Client: The target is an HTH marR-type domain-containing protein from Verrucomicrobiota.

Target sequence: MIPKTLPPLLRSCWIKLNATFQNKVSKIGLTPDQYTALRWLMELERKTITQKDLKRLMFTDANTIAALVKRMEKHGLIERSRHPFDQRKKILKATAKGRRLYQRGREIAENLEQSLLQGFSPEEKNDFIRILMKANYYFSTESTED

Starting minibinder sequence: SKYSKAGQRRMAIIYQYPKLINKAKTIKAKIKYTEGAIKAIEKFLKKAKNPDEREKLEEYLYMARETLEDLREEQ

Folding the sequences together gives this model.
């Protein structure tokens, strides 16, 4: 039995989503975090994405993102270069291998989303996403990490 | 890269702006140089026809505009 309160519901949904996704993307050689990082790099292609940007986008700490980026670079999924206008920043870009694996991972993610939401009407799907976006905005905290 | 001689000169000018911006000691000076970079890139995009040059100029323009916004927030 799961309580009808926000924290256990959110945790349960996330655990179910992430566990299923991890099982599927591991077969193409990605972790969920590696896919998520590639997604940000690919879907924001026009925007230069720094390591600090990726930390913020993925809601994690500096040590975790540094380890993720280093491993992805070692496995040839991304490359780093120095930001031309700010030497303190590293620009991240997907490699050809990273882009190819992102596209395979995207198909997996899209199919999984369709399967997870198949019990929802189109209106319910739209409302669910809209309300989650509102909750994400409303849940903002006063703490801002560097 | 297939830059013409004119394209090479334009890119050489653009590549000086990172040096100026990174050397500047105040946020106000960094903003001024970054605005200069944006204007130069916009001017060169009106003239550049080579696809590789245009792609590089557009990439730098995006980065310069992002940098300008970041600098204005720090000010």
């Amino acid at each position: 039995m799961i309580p009808k309160t926000l924290p256990p519901l959110l945790r349960s949904c996330w655990i179910k989503l992430n566990a299923t996704f991890q099982n599927k993307v591991s077969k193409i050689g990605l972790t969920p975090d590696q896919y998520t990082a590639l997604r940000w790099l690919m879907e924001l292609e026009r925007k230069t994405i720094t390591q600090k940007d990726l930390k913020r986008l993925m809601f994690t700490d500096a040590n975790t993102i540094a380890a993720l980026v280093k491993r992805m670079e070692k496995h040839g999924l991304i490359e780093r270069s120095r930001h031309p206008f700010d030497q303190r920043k590293k620009i991240l870009k997907a490699t050809a291998k990273g882009r190819r694996l992102y596209q395979r991972g995207r198909e997996i993610a899209e199919n999984l989303e369709q399967s997870l939401l198949q019990g929802f009407s189109p209106e319910e799907k739209n409302d669910f996403i809209r309300i989650l976006m509102k909750a994400n905005y409303y849940f903002s905290t006063e703490s801002t990490e560097d | 890269s297939k830059y013409s001689k004119a394209g090479q000169r334009r890119m050489a000018i653009i590549y000086q702006y990172p040096k100026l911006i990174n050397k500047a000691k105040t946020i106000k000076a960094k903003i001024k140089y970054t605005e200069g970079a944006i204007k130069a890139i916009e001017k060169f995009l009106k003239k550049a026809k080579n696809p590789d040059e245009r792609e590089k100029l557009e990439e730098y323009l995006y980065m310069a505009r992002e940098t300008l916004e970041d600098l204005r927030e720090e000010q």

Consultant: All structures and binding effects here are computed predictions, not experimental measurements.

Client: Binder Y62 rests against target R46, K47 and T48, and binder D70 forms a salt bridge with target K89. Does binding go down after Y62V+D70N?

Consultant: Yes, predicted binding goes down, and no reliable pose emerges. Losing the ring's surface or the charge could be responsible.

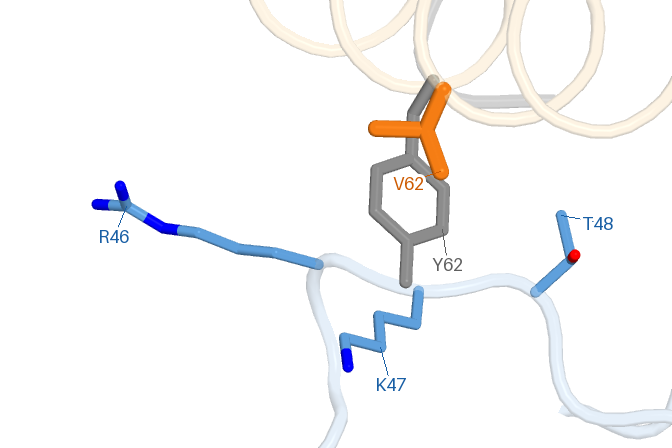
Y62V beside target R46, K47 and T48, with the old side chain gray, the new one orange and target residues blue. Only one of the repeated predictions is pictured each time, with dashes for its possible hydrogen bonds; a bond that most other predictions lack is treated as absent in the text.

Client: Binder N22 hydrogen-bonds to the target's P84 backbone and touches Q87. Binder M63 covers target T48 and H83 through F85, and binder T67 meets F85 too. Does N22I+M63T+T67V improve the binder?

Consultant: It appears not; predicted binding hardly changes. I22 disengages, but T63 keeps target H83 through F85 and V67 keeps F85, which may be enough.

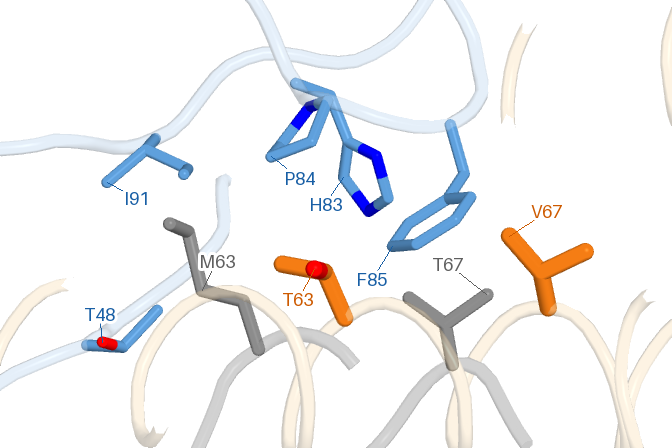
M63T+T67V with target T48, H83, P84, F85 and I91.

Client: Binder A37 grazes target F85, binder Y60 lies against target P84 and F85, and binder E66 sits near the like-charged target D53. Is A37V+Y60H+E66R stronger or weaker than the running best?

Consultant: Far weaker, by prediction, with no dependable placement. A smaller, more polar ring at 60 may suit that hydrophobic patch poorly, but no mutation is isolated.

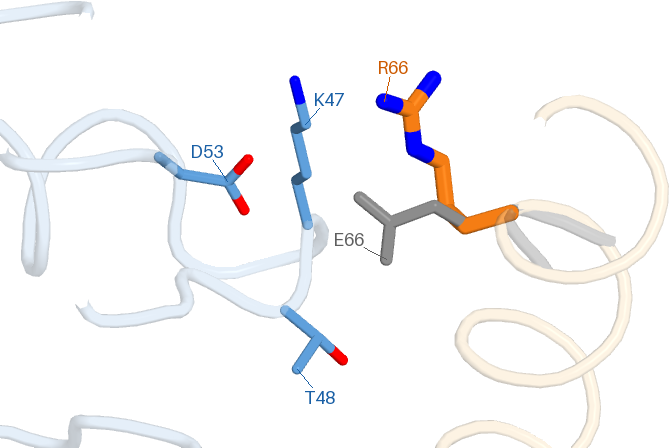
E66R, overlaid on the earlier pose, with target K47, T48 and D53.

Client: N22L+E59S+E66D changes binder N22 and E66 again, plus E59, which pairs with target K93. Would the complex be more or less stable?

Consultant: About equally stable, as modelled. L22 touches target Q87, S59 hydrogen-bonds to target T48, and D66 bonds with target H83 and K89. The new links may offset those lost.

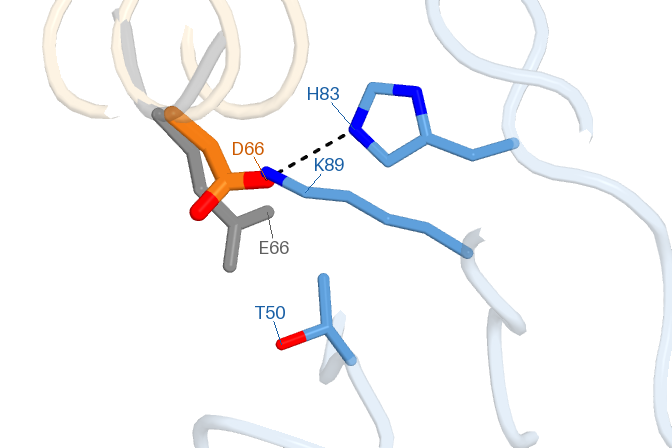
E66D with target T50, H83 and K89, the old binder overlaid on the new pose.

Client: Should we expect improvement from E59Q alone, at that salt bridge to target K93?

Consultant: No, expect no meaningful change. Q59 makes no lasting contact, suggesting the bridge is dispensable.

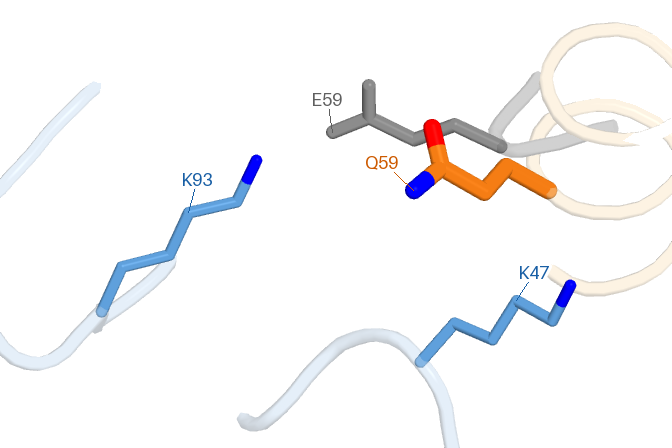
E59Q with target K47 and K93.

Client: Is Y62L, replacing the ring against target R46, K47 and T48, bad news for binding?

Consultant: No, the prediction is neutral. Leucine still reaches target R46 and K47, so an aromatic ring seems unnecessary here.

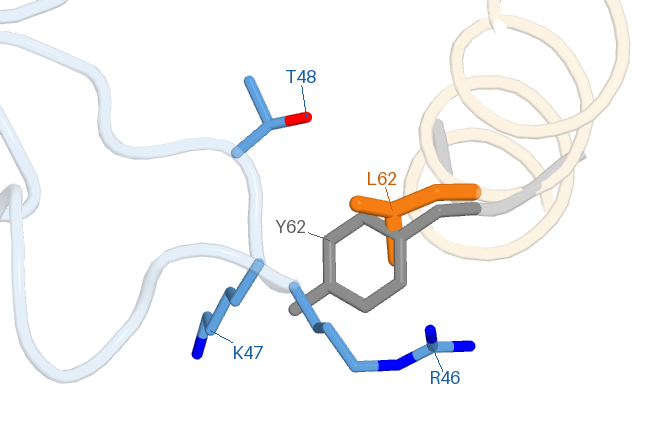
Y62L with target R46, K47 and T48.

Client: Binder L71 has no lasting target contact. Does binding go down after L71M?

Consultant: No, predicted binding goes up, and this mutant becomes the running best. M71 just brushes target F85. Flexible methionine may fit better, though so faint a contact hardly explains the gain.

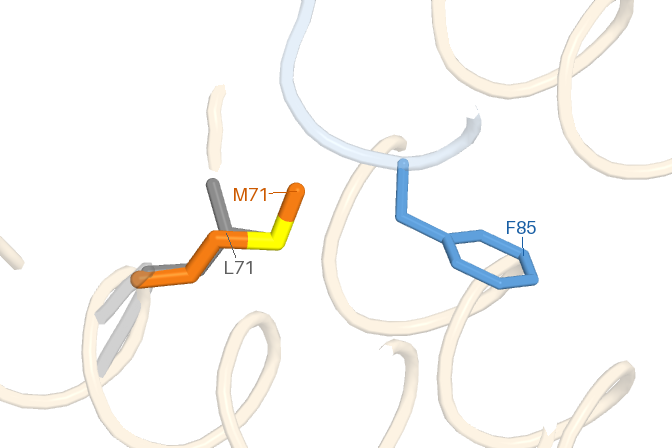
L71M with target F85, the old binder overlaid on the new pose.

Client: Binder P18, in the first helix, sits against target P84 and F85. Is the binder improved by P18I?

Consultant: It appears not; the prediction stays level. Isoleucine touches the same pair, apparently trading one nonpolar surface for another.

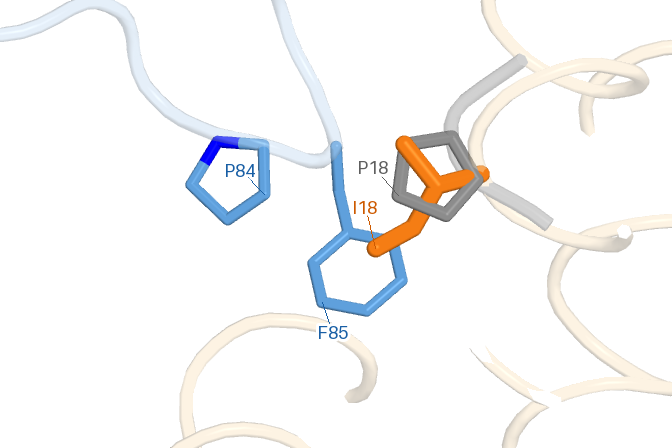
P18I with target P84 and F85.

Client: Binder P18 still meets that pair, binder Y62 now touches only target K47, and the binder's own K47 has no regular target partner. Is P18M+K47R+Y62Q stronger or weaker?

Consultant: Stronger in the prediction, so all three carry forward. M18 keeps the pair, binder R47 stays unengaged, and Q62 touches target K47 while hydrogen-bonding to the target's E45 backbone. Binder I14 also reaches target F85. The new bond or fuller packing could explain the gain.

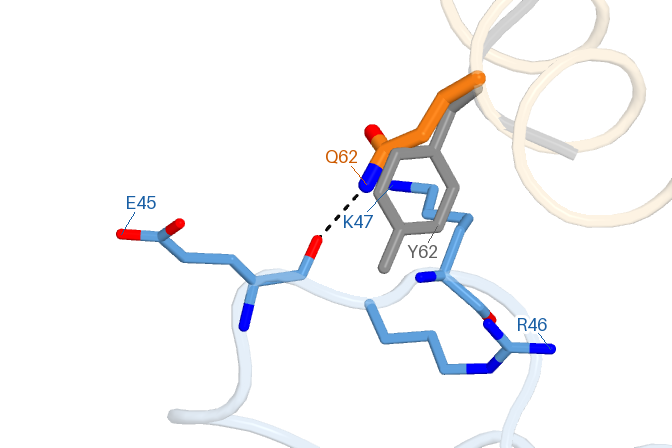
Y62Q with target E45, R46 and K47, the old binder overlaid on the new pose.

Client: Binder Q8 makes no persistent target contact. Would Q8K make the complex more or less stable?

Consultant: About equally stable, as computed. K8 finds no partner either, probably because it lies away from the interface.

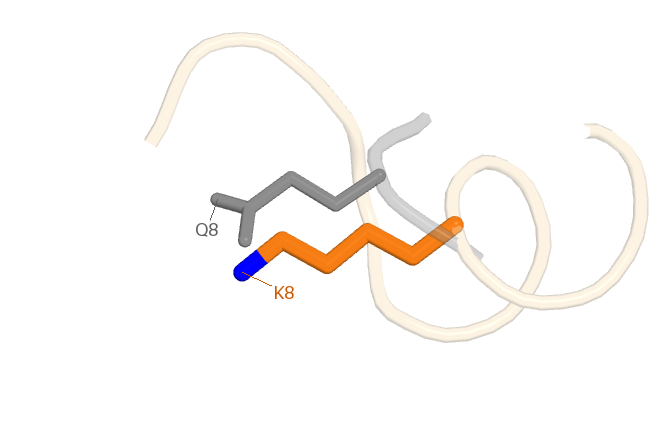
Q8K, with no target residue close enough to draw.

Client: Binder N22 now bonds to the target backbone at P84 and Q87. Binder E74 pairs with target R88, near the like-charged D86. Should we expect improvement from N22Q+E74S?

Consultant: No, expect a decline. Q22 still hydrogen-bonds to target Q87, but S74 loses contact. Since earlier mutants tolerate replacing N22, the lost salt bridge is the likelier cause.

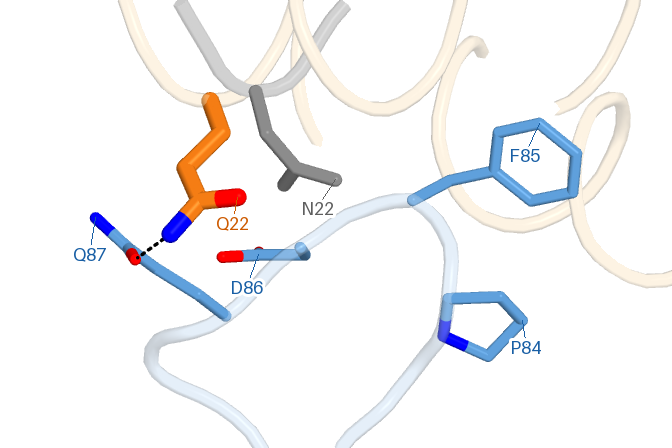
N22Q with target P84, F85, D86 and Q87.

Client: Binder Y17 has no regular target partner, while T67 hydrogen-bonds to target H83 and leans on F85. Is Y17F+T67G bad news?

Consultant: No, good news: predicted binding rises, making this the running best. F17 stays unengaged and G67 only skims target H83, but binder A37 now meets target F85 and binder K30 meets target R88. Removing a side chain may let the target loop settle closer, though F17 could contribute.

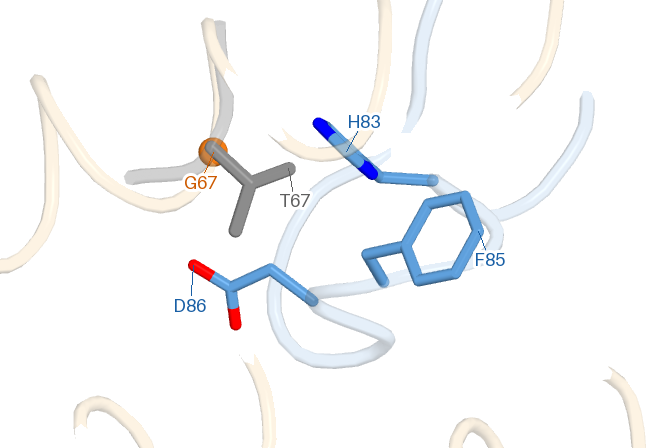
T67G with target H83, F85 and D86.

Client: Binder A64 touches target F85, binder D70 bridges target R46 and K89, and binder M71 rests on target D86. Does binding go down after A64L+D70Y+M71Y?

Consultant: Yes, predicted binding falls sharply, leaving no trustworthy pose. Three bulkier residues may crowd the loop, and the acid for both salt bridges is gone.

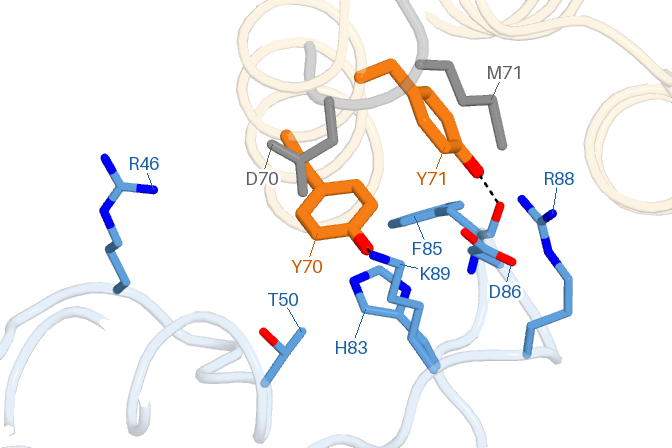
D70Y+M71Y with target residues including R46, F85, D86 and K89.

Client: Is the binder improved by D70W alone, replacing that acid between target R46 and K89?

Consultant: It appears not; predicted binding worsens greatly. Tryptophan lies against target T50, H83, D86 and K89, but this packing apparently cannot replace charge pairing.

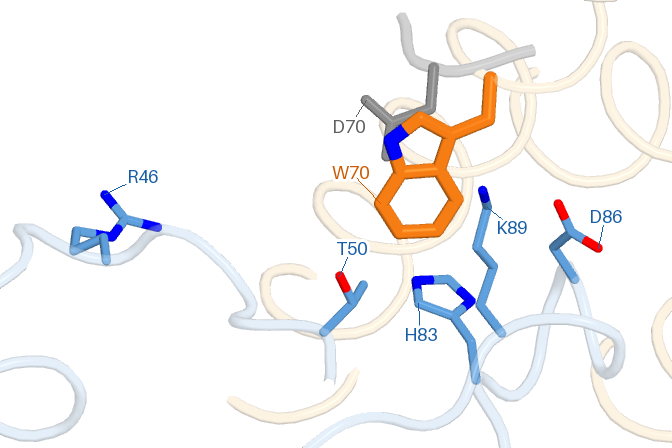
D70W with target R46, T50, H83, D86 and K89.

Client: Binder I21 presses against target F85. Is I21L stronger or weaker than the running best?

Consultant: Weaker, as predicted. Leucine still touches target F85, while binder K30 loses target R88. Different branching may shift the fit, but the contacts give no clear explanation.

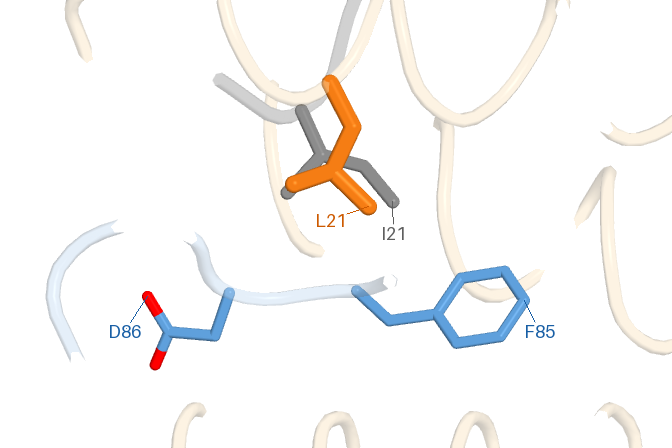
I21L with target F85 and D86.

Client: Binder M18 covers target P84 and F85, and binder Y60 also meets F85. Would M18F+Y60V make the complex more or less stable?

Consultant: Much less stable, as modelled. Both replacements keep those partners, yet binder I14 and A37 lose target F85. A rigid ring at 18 or a short side chain at 60 may distort the pocket around it.

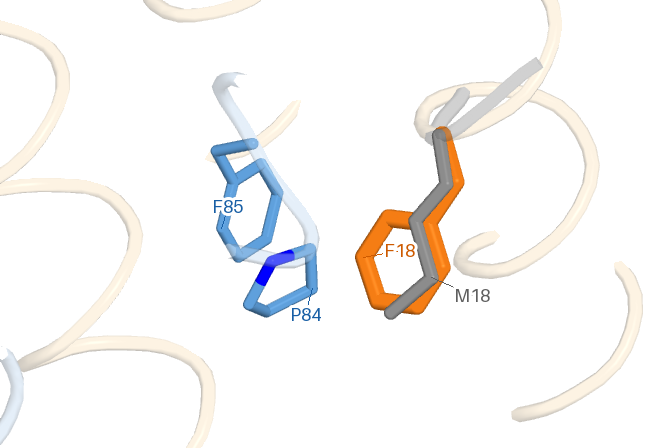
M18F with target P84 and F85.

Client: Binder K30 touches the like-charged target R88, and binder G67 skims target H83. Should we expect improvement from K30W+G67Q?

Consultant: No, expect a decline. W30 meets target D86, and Q67 hydrogen-bonds to target D86 and K89, but binder I14 and A37 lose target F85. Refilling the space at 67 may hold the loop out of its pocket.

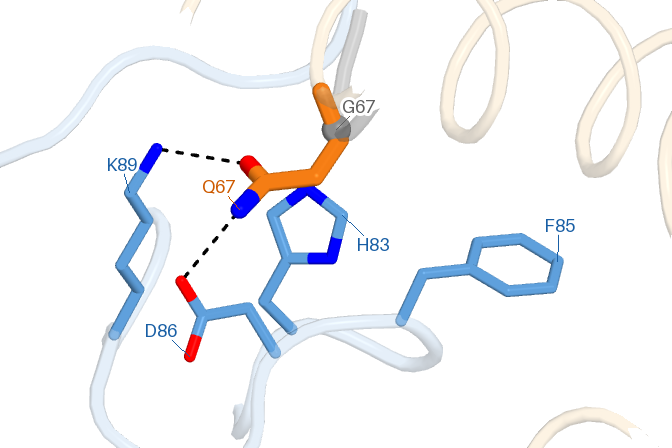
G67Q with target H83, F85, D86 and K89.

Client: Binder Y60 meets target F85, while binder D70 pairs with target R46 and K89, and binder E74 with target R88. Is Y60H+D70N+E74S bad news?

Consultant: Yes, predicted binding suffers badly, and the binder has no convincing placement. Removing two acids while changing a pocket wall plausibly undermines both charge pairing and packing.

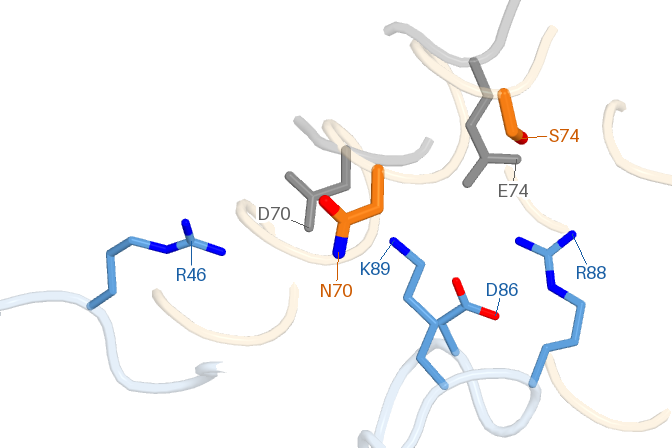
D70N+E74S with target R46, D86, R88 and K89.

Client: Binder E66 lies along target R46 and K47, hydrogen-bonding to that loop's backbone and T48. Binder M71 touches target D86. Does binding go down after E66A+M71A?

Consultant: Yes, predicted binding drops steeply, with no reliable pose. Alanine offers neither side-chain hydrogen bonds nor methionine's reach, and either loss could matter.

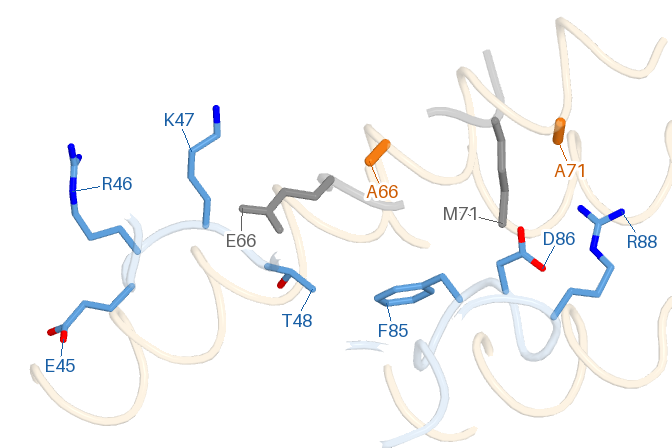
E66A+M71A with target residues including R46, K47, T48 and D86.

Client: Which design is best overall?

Consultant: The one carrying Y17F+P18M+K47R+Y62Q+T67G+L71M. It is predicted to bind far better than the start, with a confidently modelled interface.

Final sequence: SKYSKAGQRRMAIIYQFMKLINKAKTIKAKIKYTEGAIKAIEKFLKRAKNPDEREKLEEYLQMAREGLEDMREEQ

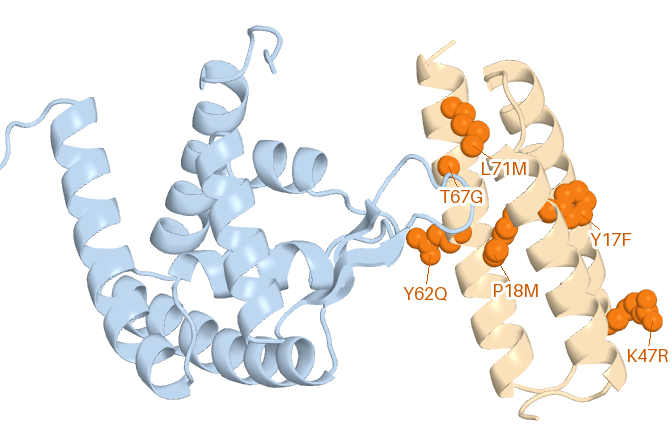
The final complex, with the target pale blue, the binder pale orange and side chains that differ from the start as orange spheres.

Client: What does this target want from a binder?

Consultant: The predictions favor a snug hydrophobic pocket around the target's loop residue F85, built from binder I14, M18, I21, A37, Y60, M63 and A64, with M18 and M63 also covering target P84. Single mutations support isoleucine over leucine at 21 and methionine over leucine at 71. Methionine at 18, glutamine at 62 and glycine at 67 are favored only as parts of combinations.

Around the pocket, they favor acids on the binder's third helix: D70 facing target R46 and K89, probably E74 facing target R88, and a hydrogen-bonding acid at 66. Binder positions 8 and 59 appear tolerant.

They disfavor swapping D70 for a bulky aromatic residue and, less certainly, shrinking Y60 or placing a long side chain at 67. Extra contacts seem a poor trade when they cost the D70 salt bridges or loosen the pocket around target F85.